The target is an ABC transporter domain-containing protein from the Terrabacteria group.

Target sequence: MIEVANLTTAYKKKKVLDDVSIMIDKEEKCALIGRNGAGKSTFIHSLLNLLPITNGKILINGIDHKRNEWKKHVAYLPEKFQLYPHLTGEENLRFFASLNTSKIDEKRIEEILKLVHLWEARNVKSKQYSKGMLQRLGLGIMLYYDAKILILDEPTSGLDPMGRADILSILRSLHDKTILLSSHHLDEVKQLCTHIAYLENGKITKYSIAEFESIFMGEGKR

Starting minibinder sequence: SDEKVVEFAEEFAIFIFMAVDDEKQDKILKKLIKAAEEGAYDILTEEDIKELLKLFKKAKKKL

Backbone model:
Amino acid sequence: MIEVANLTTAYKKKKVLDDVSIMIDKEEKCALIGRNGAGKSTFIHSLLNLLPITNGKILINGIDHKRNEWKKHVAYLPEKFQLYPHLTGEENLRFFASLNTSKIDEKRIEEILKLVHLWEARNVKSKQYSKGMLQRLGLGIMLYYDAKILILDEPTSGLDPMGRADILSILRSLHDKTILLSSHHLDEVKQLCTHIAYLENGKITKYSIAEFESIFMGEGKR
Amino acid sequence: SDEKVVEFAEEFAIFIFMAVDDEKQDKILKKLIKAAEEGAYDILTEEDIKELLKLFKKAKKKL
């Protein structure tokens, strides 16, 4: 689903990724793990063609990332996002749903608001939402179009333990999705993912969860 | 104002970028995201700003 070959990219004239090759398979749930500032968001923004790459090739669902046709297959939740605070939860969802269609799917609106546990609060202005409610609304917005590939940047960041559990529970309930999420919390990754893309020193190496634990968590060295 | 729309927009523009399926709007939103990231909004033309405002107005009519 996501194929990266020999990716080199820079951010503000500093090389951040250096000859990275990785594949994320159909319906695979992969965590991008690394320290803050290691280049996780640079990698994601390169995939989305938001940051020009220096070298390499990126295919999303077999489509070159420099073309726009991959966008209908991908939903993205940025680490930080802002919604219209004076609109209700439902109104925010409708606003973003309307950007790509002339007709809003009313059943889909209801399904999404229920999925992210905001149906009862749907008529409350989002400026009155907790941080966790705002995060779940953002997740609902990304899920509206039912894309097969989900890319999430630190989706539990800034939440208390209950809020983190809510986000992970929603993501675990999704079926037939390819998921790439960035995180630096291995305990969260193990609840959701089967593989880890470990980012260190401008390189990304892919492991199964078992391989990663063996190498980095107690038994082995690499 | 137009500047407030632009200044507000990096995180918001990314959401909009992912939602739109129009090549012209896509190009303008990439410019907006880059402008917001670098703090250099002079790369947006008056026509770019008009297109952004038109998109937002159309979406708000459907609320």

All structures and binding effects described here were computed, and would need to be confirmed by experiment.

The first trial made the substitutions E11Q+F12W in binder helix 1, where E11 lay against target K80 and F12 against target Q82, Y84 and F96. The variant was predicted to bind worse and was set aside. It could not be placed reliably on the target, so no contacts explained the loss.

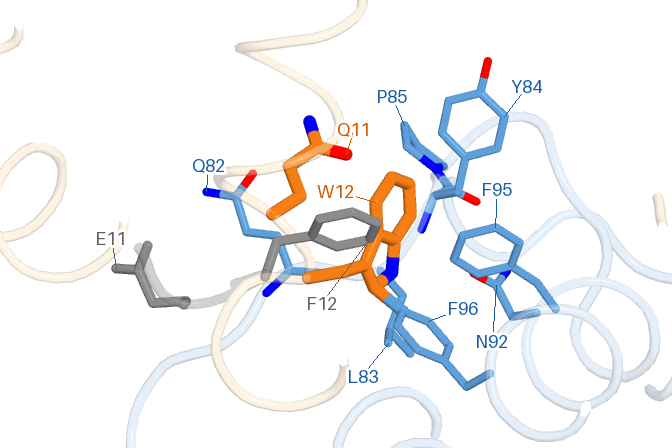
Binder F12W+E11Q near target Q82, Y84 and F96, with old side chains gray, new ones orange and target residues blue. In every panel, a dashed line is a polar contact in that particular model; the discussion ignores those that don't recur across predictions.

Trial 2, F15Q+M18F, changed the same helix. F15 sat among target L77, P78, F81, F96 and G138, while M18 touched target L48, V74 and Y76. Predicted binding was worse, and the pair was dropped. No dependable pose emerged, but a polar amide probably suited the nonpolar surroundings of F15 poorly.

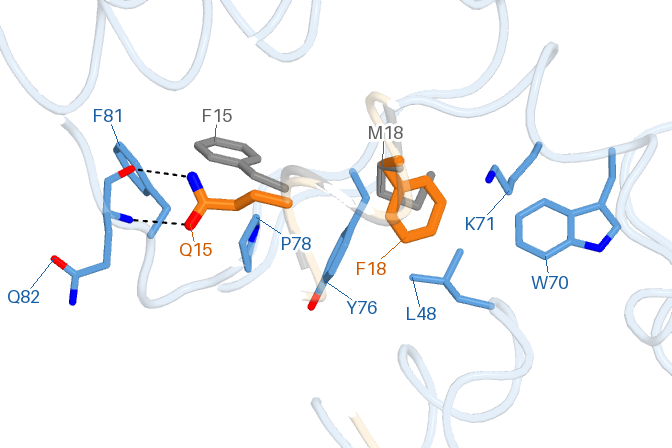
Binder F15Q+M18F near target L48, Y76, P78 and F81.

Trial 3 spread F12N+E37R+K60M over all three binder helices. F12 touched target Q82, Y84 and F96, E37 hydrogen-bonded to target Y11, and K60 rested on target F95. This design was predicted to bind far better and became the parent sequence. N12 now hydrogen-bonded to the target backbone at Q82, and R37 did so at L50 while lying against target Y11 and L51. M60 reached target Y84, L87 and F95, and the binder's unchanged F8 gained target L83, F95 and F96. Backbone hydrogen bonds and broader nonpolar packing may both have helped, though no single substitution could be credited.

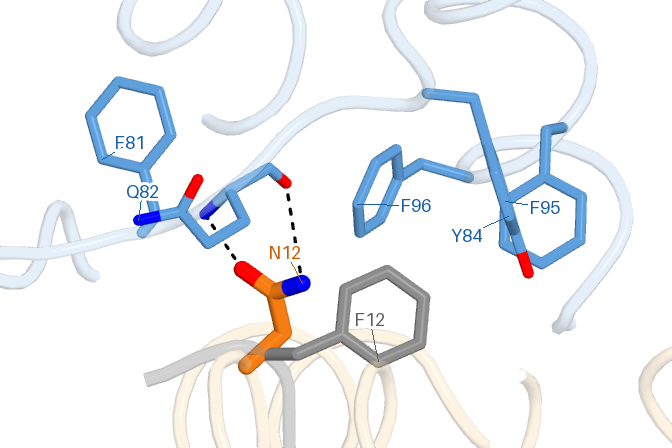
Binder F12N near target F81, Q82 and Y84.

In trial 4, F8D+M18E replaced two helix 1 residues: F8, which touched target L83, Y84, F95 and F96, and M18, which touched target W70, V74 and Y76. The variant was predicted to bind far worse and was discarded. Its placement was uncertain, plausibly because carboxylates are costly to strip of water against nonpolar surfaces.

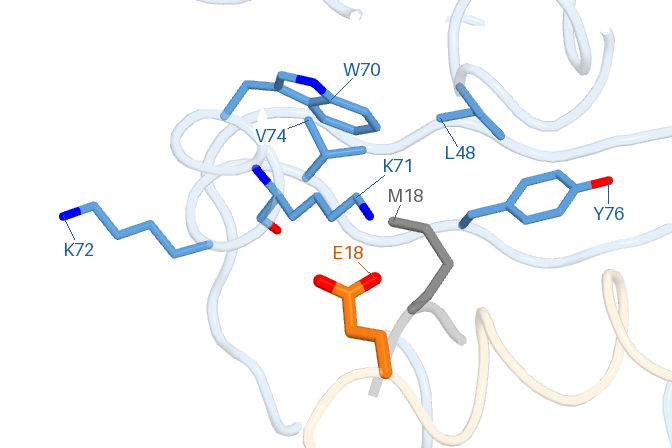
Binder M18E near target W70, V74 and Y76.

Trial 5 combined E11T+F15N+V20F. E11 lay against target Q82, F15 occupied the pocket of target P78, F81, F96, G138 and I141, and the backbone of loop residue V20 hydrogen-bonded to target K71. Far worse binding was predicted, leaving the parent sequence in place. No reliable complex was obtained; a polar residue in the F15 pocket was again a likely contributor.

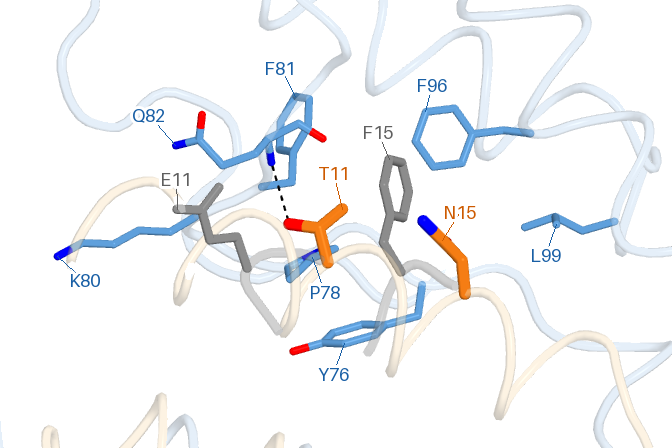
Binder F15N+E11T near target P78, F81, Q82 and F96.

Trial 6 made the single substitution F17W in helix 1. F17 touched target L50 and K71, and its backbone hydrogen-bonded to the latter. With tryptophan the design was predicted to bind better, and it became the parent sequence. W17 kept those interactions and added target L48 and W70, while binder M18 gained target A75. The larger indole ring probably covered this hydrophobic patch more fully, outweighing the contacts lost by binder F8 with target F95 and by binder I14 with target H45.

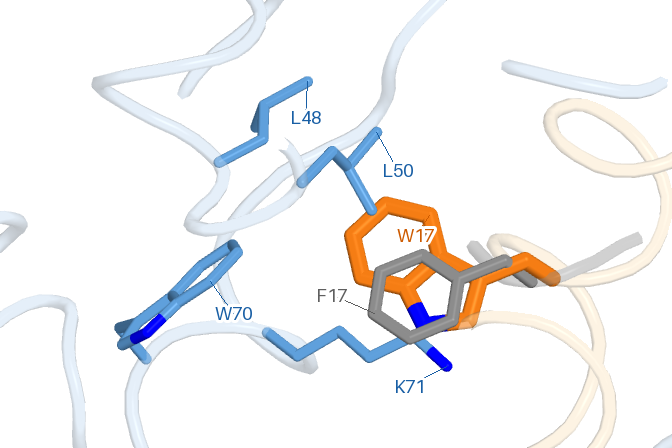
Binder F17W near target L48, L50, W70 and K71.

Trial 7 introduced R37K+L63H. R37 touched target Y11 and L51 and bonded to the target backbone at L50; the binder's terminal L63 lay against target L87, E91, R94 and F95. The pair was predicted to bind worse and was not kept. K37 bonded to target H45 instead, and H63 lost target L87. Either the missing guanidinium interactions or reduced nonpolar packing could have been responsible.

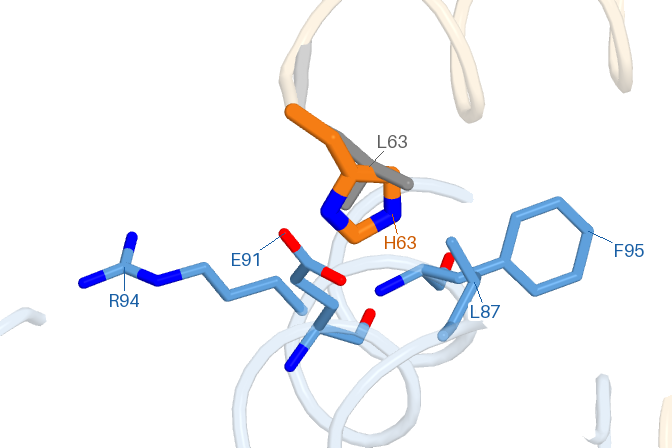
Binder L63H near target L87, E91, R94 and F95.

F8A+N12F+R37I followed in trial 8. F8 covered target Q82, L83, Y84 and F96, while N12 and R37 bonded to the target backbone at Q82 and L50, respectively. Predicted binding was far worse, and the parent sequence stood. A8 made no lasting contact, and both hydrogen bonds disappeared. F12 and I37 still touched the target, and the I37 backbone bonded to target Y11, but this apparently did not compensate.

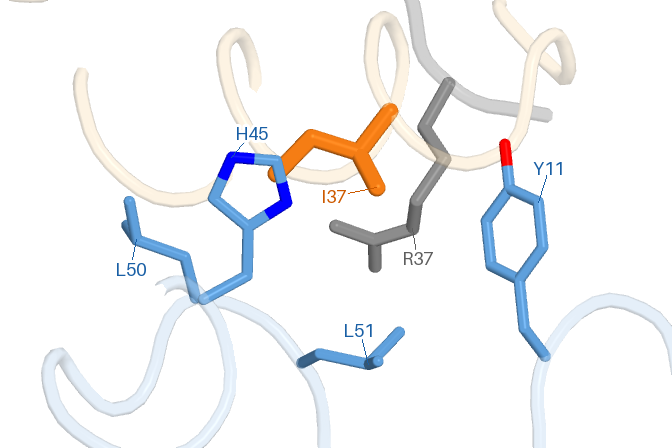
Binder R37I near target Y11, H45, L50 and L51.

Trial 9 tested E11D+N12T+K62R. E11 touched target Q82, N12 bonded to that residue's backbone, and K62 in helix 3 grazed target S98. The variant was predicted to bind far worse and was dropped. New hydrogen bonds joined D11, T12 and R62 to the target, but position 12 lost its original bond, binder F8 lost target L83 and F96, and binder D21 released the target T101 backbone. The added polar contacts were seemingly worth less than those given up.

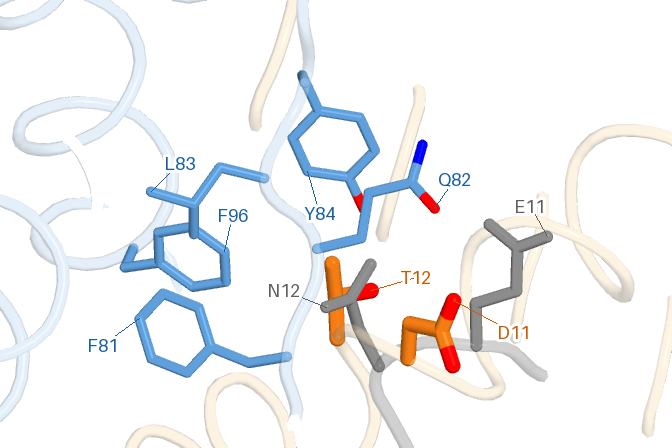
Binder N12T+E11D near target Q82, L83 and Y84.

Trial 10 placed F15M alone in the pocket where F15 met target P78, F81, F96, G138 and I141. Predicted binding was essentially unchanged, and phenylalanine was retained. M15 still reached target P78, F96 and I141, suggesting that the pocket needed hydrophobic bulk more than an aromatic ring.

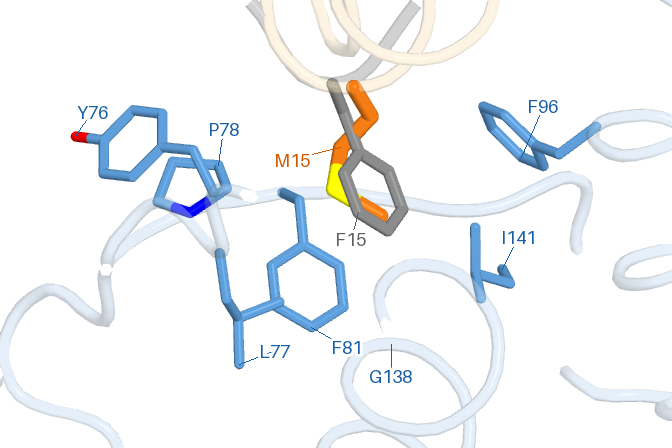
Binder F15M near target P78, F81, F96 and I141.

In trial 11, E11K+L55I altered E11, beside target Q82, and helix 3 residue L55, which rested on target L99. This design was predicted to bind worse and was set aside. K11 stayed against target Q82, but I55 only brushed target L99, and binder I33 and A59 lost target L50 and S98, respectively. The β-branched isoleucine may have loosened the packing, although the charge reversal could also have mattered.

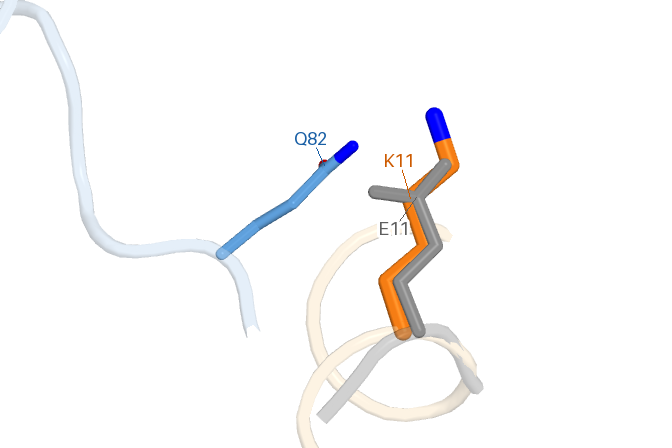
Binder E11K near target Q82.

Trial 12 made I14R+F15D+M60R. I14 touched target L50 and Y76, F15 filled its pocket, and M60 lay on target L87 and F95. The prediction was for far worse binding, so none was kept. No trustworthy pose was found, as might be expected with charges introduced at three largely nonpolar sites.

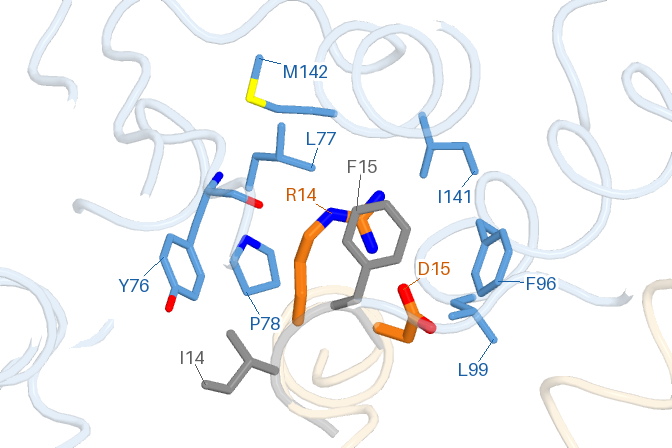
Binder F15D+I14R near target Y76, P78, F96 and I141.

Trial 13 paired W17Y+D21K. W17 spanned target L48, L50, W70 and K71, while loop residue D21 touched target N100 and hydrogen-bonded to the side chain and backbone of target T101. Predicted to bind far worse, the variant was discarded. Y17 bonded to the target L48 backbone but lost target W70, and K21 kept only target N100. The smaller ring, the broken loop hydrogen bonds, or both probably accounted for the decline.

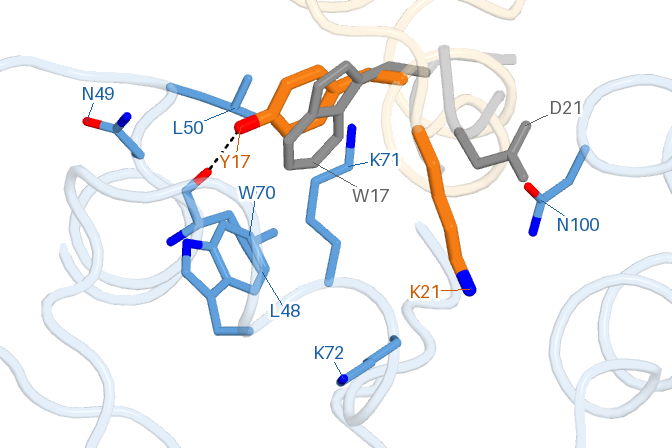
Binder W17Y+D21K near target L48, W70, K71 and N100.

Trial 14 made V5I+V6L near the start of helix 1, where neither valine touched the target consistently. The design was predicted to bind better and became the parent sequence. I5 and L6 made no lasting target contact either, so the interface offered no explanation. Better packing or helix stability within the binder was one possibility.

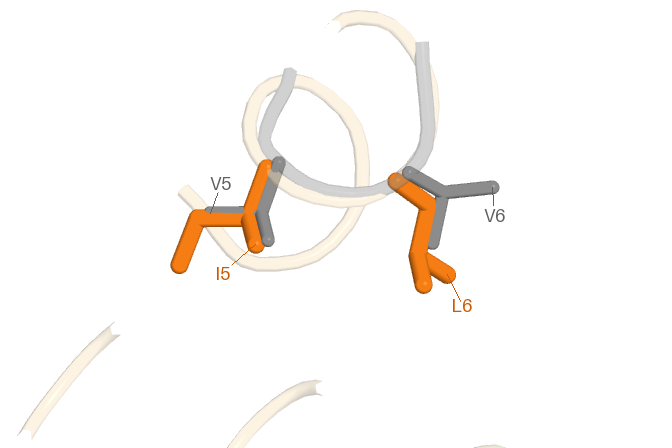
Binder V5I+V6L, with no target residue close enough to be drawn.

Trial 15 introduced F8L+R37E+L63Q. F8 covered target Q82, L83, Y84 and F96; R37 engaged target Y11, L50 and L51; and L63 touched target L87, E91, R94 and F95. Worse binding was predicted, and the parent sequence was retained. L8 held only target Y84, E37 skimmed target H45, and Q63 made no persistent contact, while the hydrogen bond from binder N12 shifted to the target L83 backbone. The penalty may have been shared among these sites.

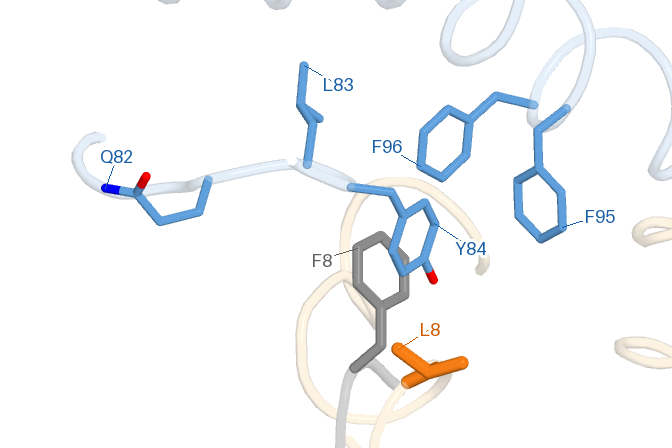
Binder F8L near target Q82, L83, Y84 and F96.

In trial 16, F15Q+A59Y+L63Q changed the pocket residue F15, together with A59, which touched target F95 and S98, and L63, on target L87, E91, R94 and F95. The combination was predicted to bind far worse and was dropped. Q15 lost target P78, G138 and I141, Y59 exchanged target S98 for L99, and Q63 kept only target L87 and F95. A poorly filled pocket was a likely cause, consistent with the other polar replacements of F15.

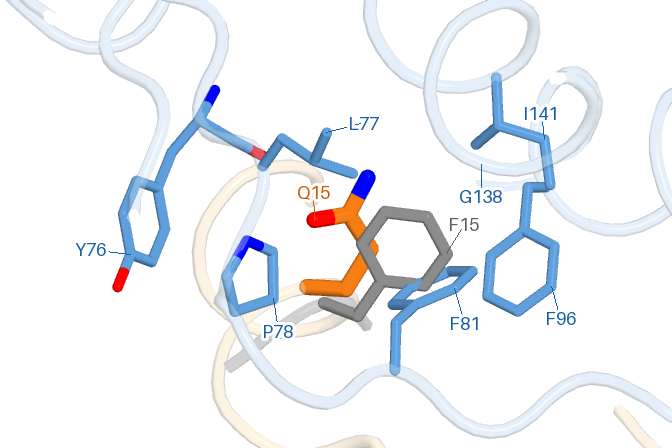
Binder F15Q near target P78, F81, F96 and I141.

Trial 17 tested W17N+A59M+M60L. W17 covered target L48, L50, W70 and K71, A59 touched target F95 and S98, and M60 reached target Y84, L87 and F95. Predicted binding was far worse, and the variant was not kept. N17 was left with hydrogen bonds to target K71, M59 met target F95 and L99, and L60 touched only target F95. Binder F8 also lost target L83 and F96. Reduced hydrophobic coverage was the probable explanation.

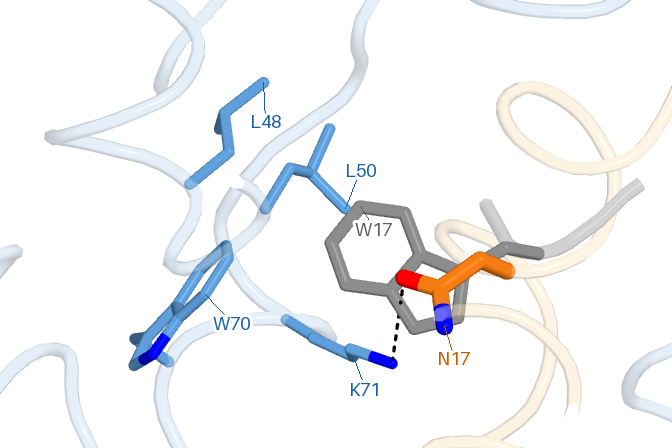
Binder W17N near target L48, L50, W70 and K71.

The best design overall came from trial 14 and carried V5I+V6L+F12N+F17W+E37R+K60M. Its interface was modelled with confidence, and it was predicted to bind far better than the starting design.

Final sequence: SDEKILEFAEENAIFIWMAVDDEKQDKILKKLIKAAREGAYDILTEEDIKELLKLFKKAMKKL

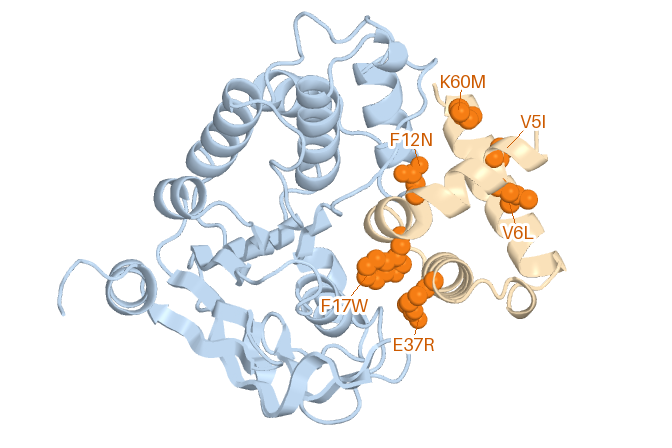
The final complex, with the target pale blue, the binder pale orange and side chains that differ from the start as orange spheres.

Against this target, the predictions favored a first helix bearing large hydrophobic side chains: F8 against target L83, Y84 and F96, phenylalanine or methionine at position 15 in the pocket around target P78 and I141, W17 across target L48, L50 and W70, and I14 and M18 beside target Y76. Single substitutions supported the choices at binder positions 15 and 17, whereas the other preferences were inferred from combinations. Binder L55, A59, M60 and L63 extended the nonpolar surface over target L87, F95 and L99.

The favored polar side chains reached the target backbone: binder N12 at target Q82, binder D21 at target T101 and binder R37 at target L50. Away from the interface, the binder pair I5 and L6 was preferred to two valines. The predictions disfavored variants with polar or charged residues at binder positions 15 or 18, smaller side chains at 8 or 17, polar residues at 63, or the loss of those backbone hydrogen bonds, even when new bonds formed elsewhere.